Client: The target is an archaeal molybdopterin converting factor, subunit 1: MVKVKVKYFARFRQLAGVDEEEIELPEGARVRDLIEEIKKRHEKFKEEVFGEGYDEDADVNIAVNGRYVSWDEELKDGDVVGVFPPVSGG

My starting design is an 88-residue minibinder: NEKKLSKKDLNIAVEEIDTAAWLLKMFGEKDPLRALRNGDFDLKDPYLRWFAKPVKKMIKRYEKENGEKITYVELMDTAIKAYKKRFQ

Co-folded model of the target and the binder:
């Protein structure tokens, strides 16, 4: 099992209902597997962020240890994953 | 006295600072808030490159609503003070 810390920022904190959480995944899990687990845990987040018309490149930022990675990237035990919206348009 | 943003704009600024400061910290920045205040951050980062955009809109709103000018640094000083009160 790999354990990662997920941090939510801005309006995503309210959608997830927590500022941060630890998520355990099987060895070899990738970013997309983490995203599916987040969806399972947080229905409002799933509906608002990953609903109809979702654009992966425009609607959510995923940064692993501060680096933007493809959703195919393998997660490692102790990774810190930031989940945040695009910069506010005002 | 300090120049004051609207409650809405102040909350937006605080949240943007929280996200940007976390990214800078993860990049190894020793003083993220000072870097944001001074514009000392990597403009190649997909988030940080746009950080100034909402700040420019807030500047325009402030000047229209108050009839006086505000600089980026003045706005950031106000927002960073509020950020520290909320998160530190």
């Amino acid at each position: 099992m790999v354990k990662v810390k997920v941090k939510y920022f801005a309006r995503f904190r309210q959608l997830a209902g927590v500022d941060e959480e630890e998520i355990e995944l099987p060895e070899g899990a990738r970013v997309r597997d983490l995203i599916e687990e987040i969806k399972k845990r947080h229905e409002k987040f799933k509906e608002e962020v990953f609903g109809e018309g979702y654009d992966e490149d425009a609607d959510v930022n995923i940064a692993v240890n501060g680096r933007y990675v493809s959703w195919d990237e393998e997660l490692k035990d102790g990774d810190v994953v930031g989940v945040f919206p695009p910069v506010s348009g005002g | 006295n300090e120049k004051k943003l609207s409650k809405k704009d102040l909350n937006i600024a605080v949240e943007e600072i929280d996200t940007a400061a976390w990214l800078l910290k993860m990049f190894g920045e020793k003083d993220p808030l000072r870097a944001l205040r001074n514009g000392d951050f990597d403009l190649k980062d997909p988030y940080l490159r746009w950080f100034a955009k909402p700040v420019k809109k807030m500047i325009k709103r402030y000047e229209k609503e108050n009839g006086e000018k505000i600089t980026y640094v003045e706005l950031m000083d106000t927002a960073i003070k509020a950020y520290k009160k909320r998160f530190q």

What does the site look like?

Consultant: Every structure and binding effect here is a computed prediction, with nothing measured. The target offers a largely hydrophobic strand surface around Phe9, Ala63, Gly82 and Phe84, bordered by Arg13 on a helix, a loop carrying Asn65, Gly66 and Tyr68, and a tail running from Pro85 to Gly90. The binder's first helix lies across the strands, its third meets the tail and target Tyr68, and its fourth reaches target Arg13. Each step is compared with the parent sequence, meaning the best design so far.

Client: Binder Tyr47, in the third helix, rests against target Phe84 and Val87. What is the expected binding outcome of Y47E?

Consultant: Probably diminished binding, so the parent sequence stays. The variant has no reliable pose from which to read contacts. Glutamate likely puts a charge where an aromatic ring covered two hydrophobic side chains.

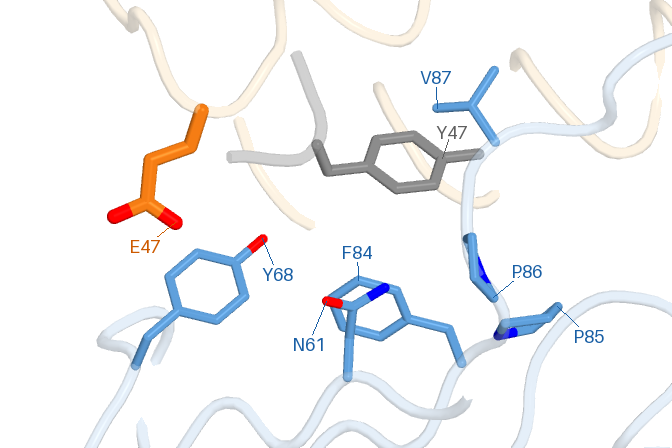
Y47E is laid onto the earlier design's pose, with the old side chain gray, the new one orange, and target residues including Tyr68, Phe84 and Val87 blue. Only one of the repeated predictions is pictured each time, with dashes for its possible hydrogen bonds; the text goes by what most predictions agree on, which may be fewer bonds.

Client: Binder Glu16 touches target Val87 and Ser88 and hydrogen-bonds to the latter's backbone, while binder Lys57 bonds to the backbone of target Gly89. Does E16Y/K57Y hold the target more firmly than the parent sequence does?

Consultant: No, less firmly, by prediction. Its placement is uncertain. Bulky rings may reach the tail's backbone less easily than flexible polar side chains, though neither substitution can be blamed individually.

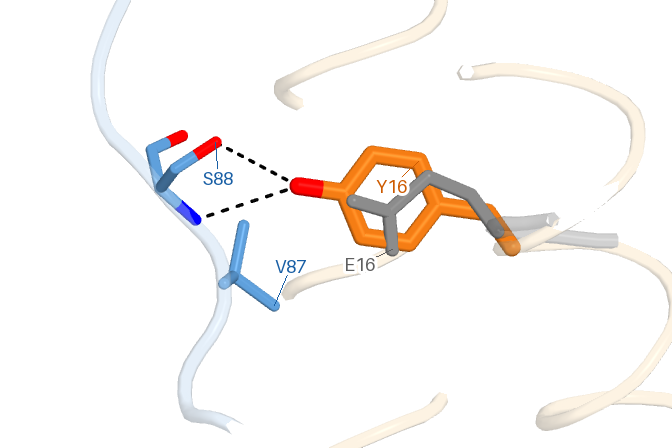
E16Y is shown beside target Val87 and Ser88.

Client: Binder Asp18 contacts target Phe9 and forms a salt bridge with target Arg13, and binder Trp50 leans on target Val87. Any binding penalty from D18E/W50E?

Consultant: Essentially none is predicted, and no bonus either, so the parent sequence stands. Both glutamates keep the old contacts, and binder Arg86 now lies near the like charge of target Arg13. Each substitution may be tolerated here, or their effects may cancel.

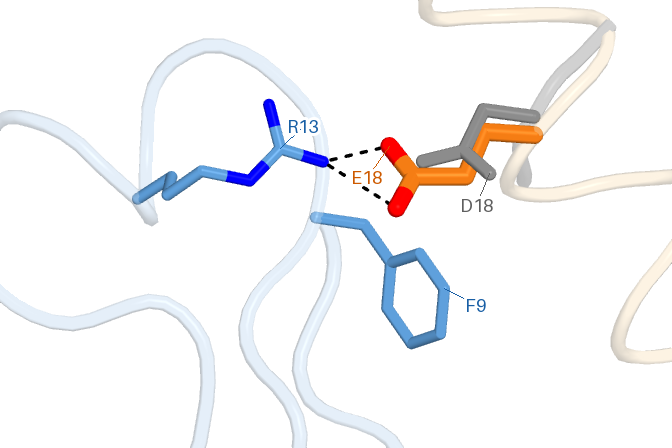
D18E is shown with target Phe9 and Arg13.

Client: E16F/W22T replaces binder Glu16, with its hydrogen bond to the tail, and binder Trp22, which covers target Lys7, Phe9, Ala63 and Gly82. Does that hurt binding?

Consultant: Yes, it hurts predicted binding badly, and no dependable pose emerges. Threonine is probably too small to cover the strands as tryptophan does, and a phenylalanine side chain cannot replace the hydrogen bond. Either or both could be responsible.

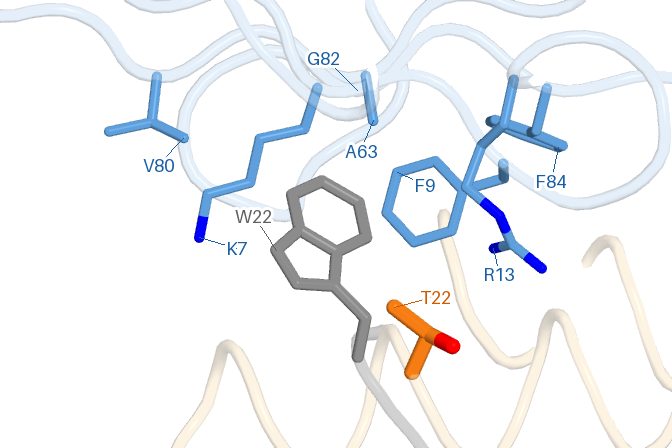
W22T is shown over target residues including Lys7, Phe9, Ala63 and Gly82.

Client: Binder Asp45, in a loop, meets target Tyr68, while binder Phe51 only grazes target Val87. Is D45Q/F51L neutral for binding?

Consultant: No, it's predicted to be detrimental. The new contacts are unresolved. Aspartate just before a helix often stabilizes its start, and phenylalanine may support the binder's own core, so the cost could be partly structural.

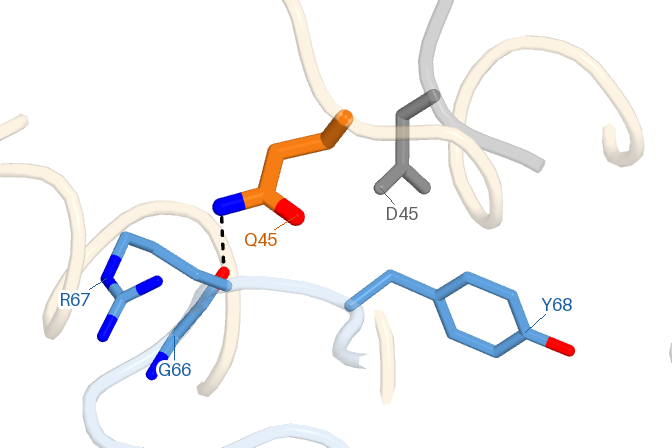
D45Q is shown near target Gly66, Arg67 and Tyr68.

Client: Binder Glu15 touches target Ala10 and pairs with target Arg13, and binder Trp50 sits on target Val87. What should I expect from E15D/W50Y?

Consultant: Probably improved binding, and both substitutions enter the parent sequence. Binder Asp15 and Tyr50 keep the same partners, salt bridge included, so the contacts don't explain the gain. Smaller side chains of similar chemistry may fit more comfortably, but the credit belongs to the pair.

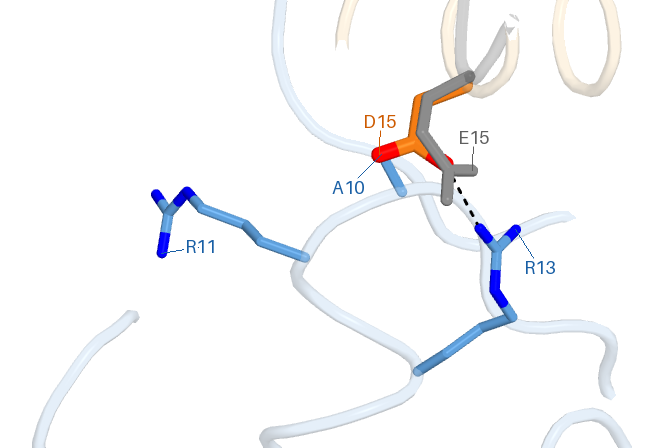
E15D is shown with target Ala10, Arg11 and Arg13.

Client: Binder Asp15 now holds those contacts with target Ala10 and Arg13, and binder Met26 lies against target Asn65 and Gly66. Does D15A/M26Q leave the target bound more firmly?

Consultant: No, far less firmly in the prediction, with no trustworthy pose. Alanine cannot form the salt bridge, and glutamine makes a hydrophobic contact polar. Both are plausible costs that this step cannot separate.

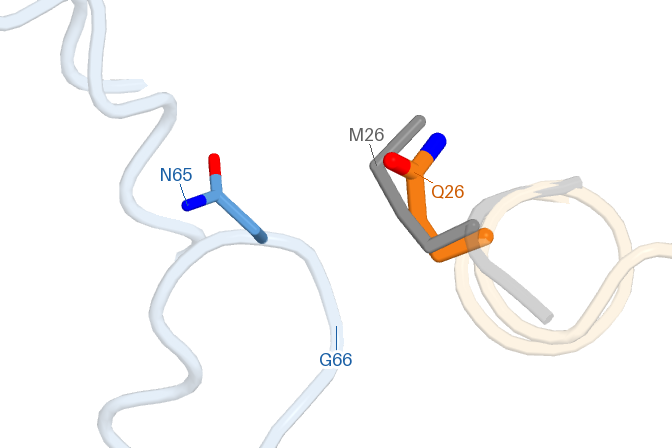
M26Q is shown beside target Asn65 and Gly66.

Client: Binder Pro54, within the third helix, touches target Val87. Is there a binding penalty from P54S?

Consultant: None; it's a large predicted bonus, and Ser54 joins the parent sequence. The serine itself makes no lasting target contact. Elsewhere, binder Trp22 gains target Val80 and Val81, binder Tyr47 trades target Val87 for Pro86, and binder Glu16 leaves target Val87. Proline lacks the backbone hydrogen that helical bonding needs, so replacing it may relax the helix and let the interface settle differently.

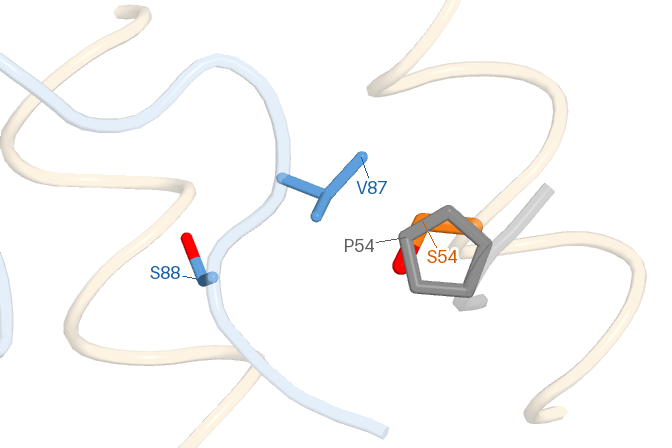
P54S is shown near target Val87 and Ser88.

Client: Binder Asp18 still meets target Phe9 and Arg13. Binder Tyr50 touches target Val87 and now hydrogen-bonds to the backbone of target Ser88. Does D18E/Y50K hurt binding?

Consultant: Yes, it's expected to hurt. Binder Glu18 keeps its partners, while Lys50 retains target Val87 but lacks the hydrogen bond. Binder Glu16 picks up a bond to target Ser88, binder Tyr47 returns from target Pro86 to Val87, and binder Trp22 loses target Val80 and Val81. Undoing much of the previous rearrangement may account for the loss.

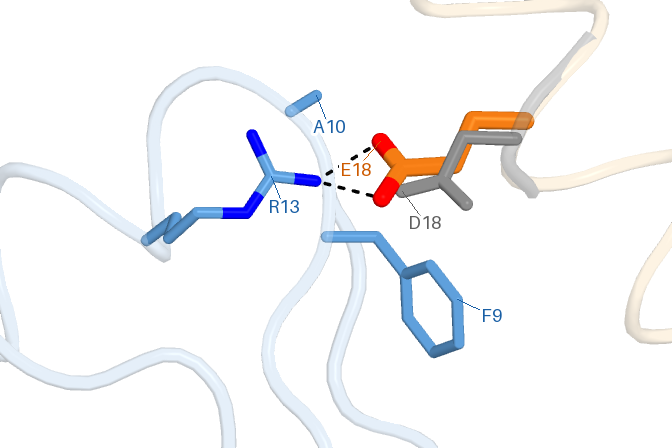
D18E is shown with target Phe9, Ala10 and Arg13.

Client: Binder Leu23, in the first helix, nestles against target Phe84. Is L23Q a neutral substitution?

Consultant: No, it's strongly detrimental to computed binding. The variant cannot be placed with confidence. A polar amide probably gives up water there without finding compensating hydrogen bonds.

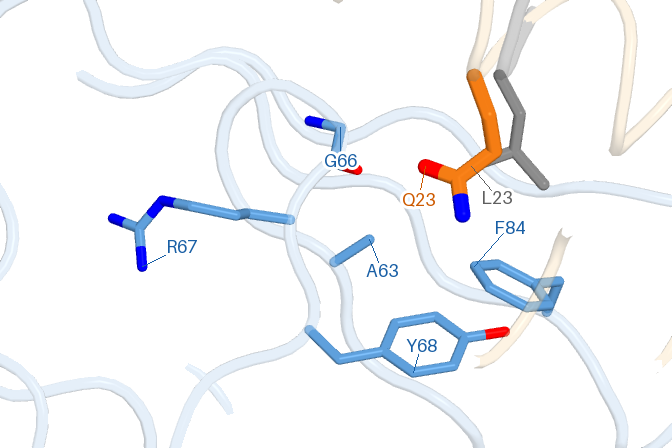
L23Q is shown among target residues including Ala63, Tyr68 and Phe84.

Client: In the present parent sequence, binder Asp15 touches just target Ala10, and binder Phe87 lies along target Arg13. What is the expected outcome of D15S/F87R?

Consultant: Probably greatly diminished binding. No pose is reliable, but the pair removes a negative charge and adds a positive one near target Arg13, so unfavorable electrostatics is a reasonable inference.

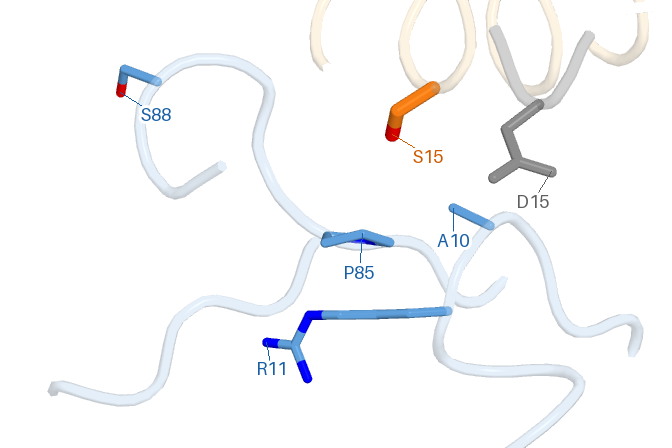
D15S is shown with target Ala10, Arg11, Pro85 and Ser88.

Client: Take binder Asp18 again, against target Phe9 and Arg13. Does D18E alone hold the target more firmly than the parent sequence does?

Consultant: No, the prediction is far less firmly. Binder Glu18 keeps both the packing and the salt bridge, yet binder Trp22 loses target Val81 and binder Tyr47 loses target Pro86. The extra methylene may nudge the binder out of position, although these contacts hardly explain so large a drop. Context seems to matter, since D18E costs less alongside Y50K and is about neutral with W50E in the starting design.

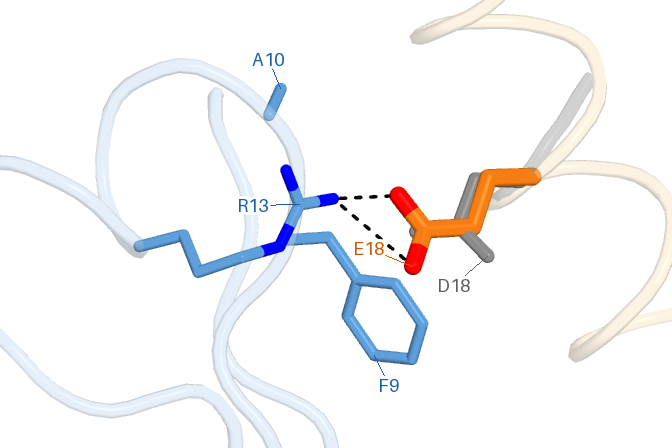
D18E is shown beside target Phe9, Ala10 and Arg13.

Client: L23W puts a larger hydrophobic side chain where binder Leu23 meets target Phe84. Does it hurt binding?

Consultant: Yes, modelled binding suffers severely, and the bound arrangement is uncertain. Given the glutamine result, this position seems to require a suitable size as well as hydrophobicity, and tryptophan is probably too bulky.

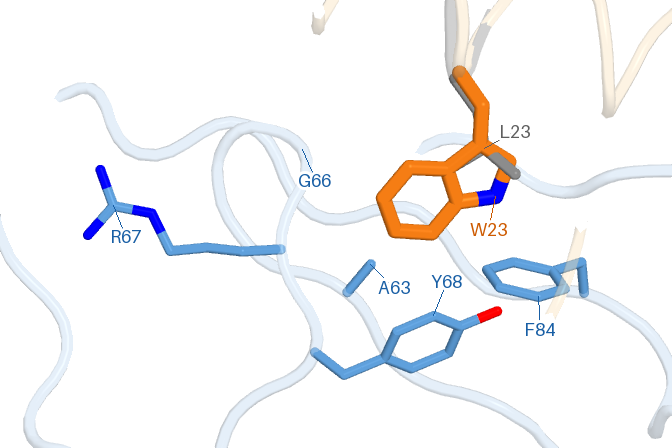
L23W is shown with target residues including Ala63, Gly66, Tyr68 and Phe84.

Client: Binder Phe27, in the first helix, rests on target Gly66. Is F27N neutral as far as binding goes?

Consultant: No, it's predicted to be beneficial, and Asn27 is carried forward. It hydrogen-bonds to the backbone of target Gly66. Glycine leaves its backbone accessible, which likely suits a small amide better than a ring. Along the tail, binder Glu16 takes over from binder Tyr50 in bonding to target Ser88, binder Tyr47 shifts from target Pro86 to Val87, and binder Arg61 gains contact with target Gly90.

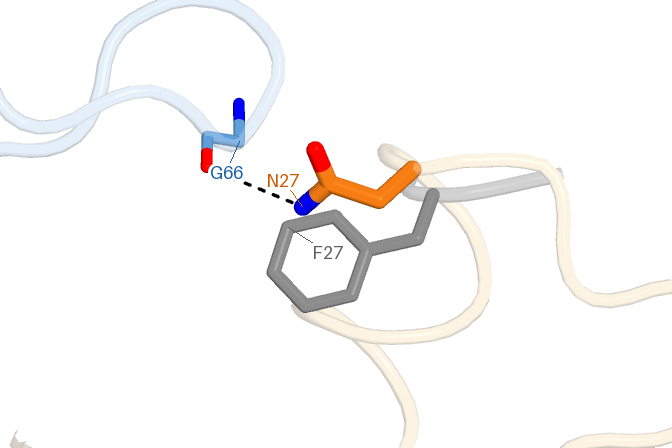
F27N is shown beside target Gly66.

Client: Binder Leu23 contacts target Phe84, and binder Arg61 both touches target Gly90 and hydrogen-bonds to its backbone. Any penalty from L23F/R61D?

Consultant: Yes, a predicted penalty. Binder Phe23 keeps target Phe84 and also reaches target Ala63, Gly66 and Tyr68, but binder Asp45 loses its packing and hydrogen bond with that tyrosine. Binder Asp61 has no stable target partner, and binder Glu16 loses its bond to target Ser88, although binder Tyr50 gains one to the backbone of target Val87. The ring may crowd the loop while the aspartate releases the tail; their shares are unknown.

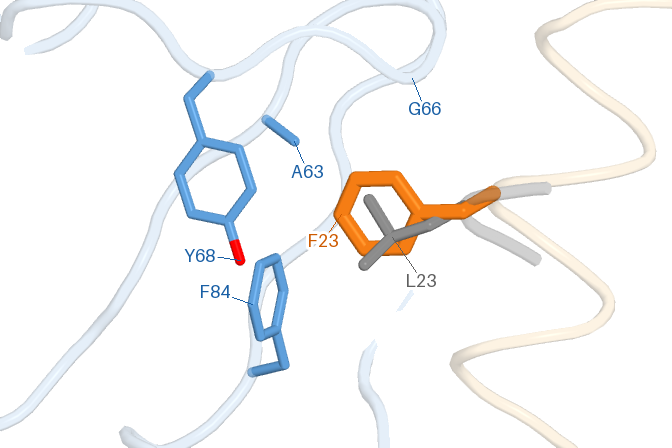
L23F is shown among target Ala63, Gly66, Tyr68 and Phe84.

Client: Binder Phe87, in the fourth helix, lies against target Arg13. What binding outcome do you expect for F87W?

Consultant: Probably diminished binding. Binder Trp87 still meets the arginine, but binder Glu16 loses its bond to target Ser88 and binder Arg61 its packing against target Gly90. The larger ring may shift the binder enough to loosen the tail.

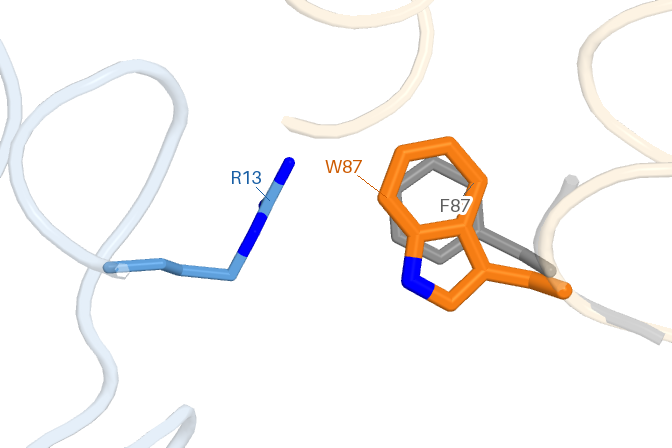
F87W is shown against target Arg13.

Client: Back at binder Leu23, beside target Phe84, does L23D leave the target more firmly bound?

Consultant: No, much less firmly, as computed, and without a credible pose. Aspartate is short and charged, so it probably sacrifices hydrophobic packing and is costly to bury, in keeping with the glutamine result.

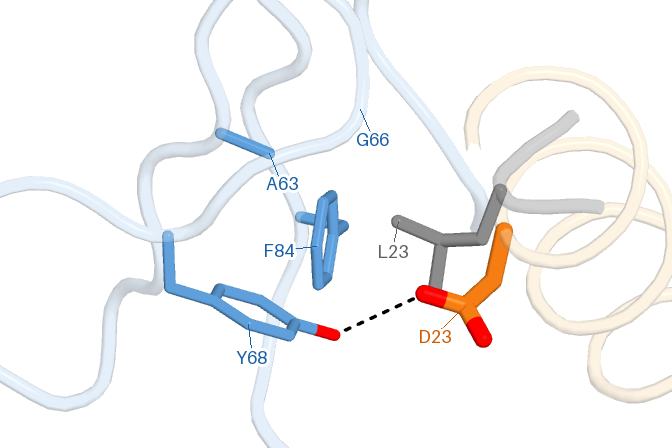
L23D is shown with target Ala63, Gly66, Tyr68 and Phe84.

Client: Binder Asp18 has both a hydrophobic neighbor, target Phe9, and a salt bridge to target Arg13. Any binding penalty from D18L?

Consultant: Yes, a large one is predicted. Binder Leu18 keeps target Phe9 but cannot form the salt bridge, which is the likeliest cost. The tail contacts also rearrange: the bond to target Ser88 passes to binder Tyr50, leaving binder Glu16 merely touching that serine, binder Tyr47 moves from target Val87 to Pro86, and binder Arg61 loses its packing with target Gly90. Since glutamate can keep the bridge and still fare badly, length probably matters along with charge.

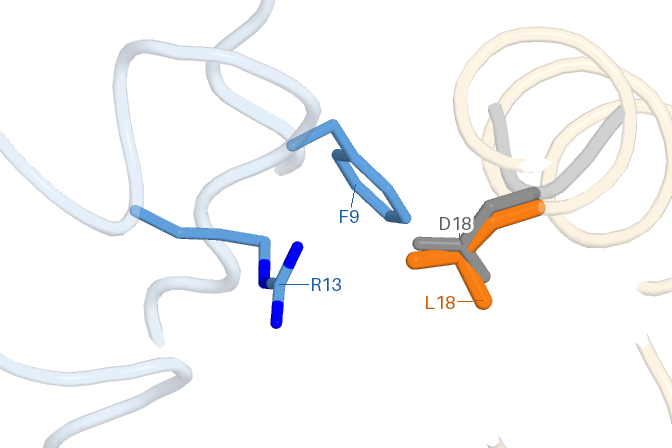
D18L is shown beside target Phe9 and Arg13.

Client: Which design comes out best overall?

Consultant: The one carrying E15D/F27N/W50Y/P54S, which has a confidently modelled interface and far better predicted binding than the start: NEKKLSKKDLNIAVDEIDTAAWLLKMNGEKDPLRALRNGDFDLKDPYLRYFAKSVKKMIKRYEKENGEKITYVELMDTAIKAYKKRFQ

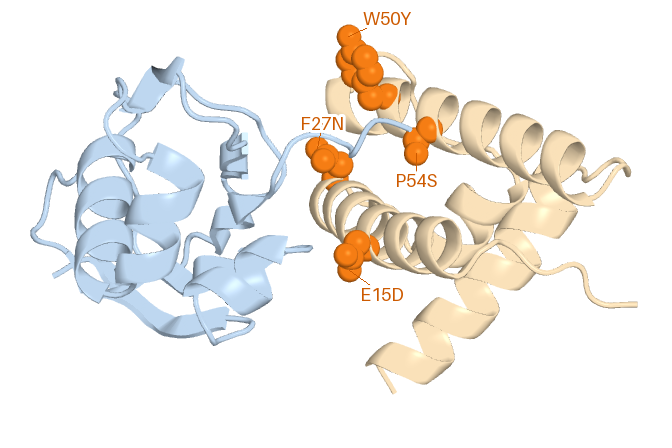
The whole final complex is shown with the target pale blue, the binder pale orange, and the side chains that differ from the start as orange spheres.

Client: What does this target want from a binder?

Consultant: The predictions favor a first helix that covers the target's strands with Thr19, a broad aromatic at Trp22 and a medium-sized hydrophobe at Leu23. Near target Arg13 they favor short acids at binder positions 15 and 18, and phenylalanine over tryptophan at 87. At the loop around target Gly66, they favor binder Met26 for packing and Asn27 for a backbone hydrogen bond, with binder Asp45 and Pro46 against target Tyr68.

Along the target's tail, the favored binder offers aromatic packing from Tyr47 and Tyr50, hydrogen bonds from Glu16 and Arg61, and serine in place of proline at 54. The preferences at binder positions 15, 16, 22, 26, 45, 50 and 61 rest on paired substitutions, and those at 19 and 46 on contacts alone, so they are less certain.

The predictions argue against polar or oversized side chains at binder position 23, glutamate at 47, lengthening or removing the acid at 18, and probably extra positive charge near target Arg13.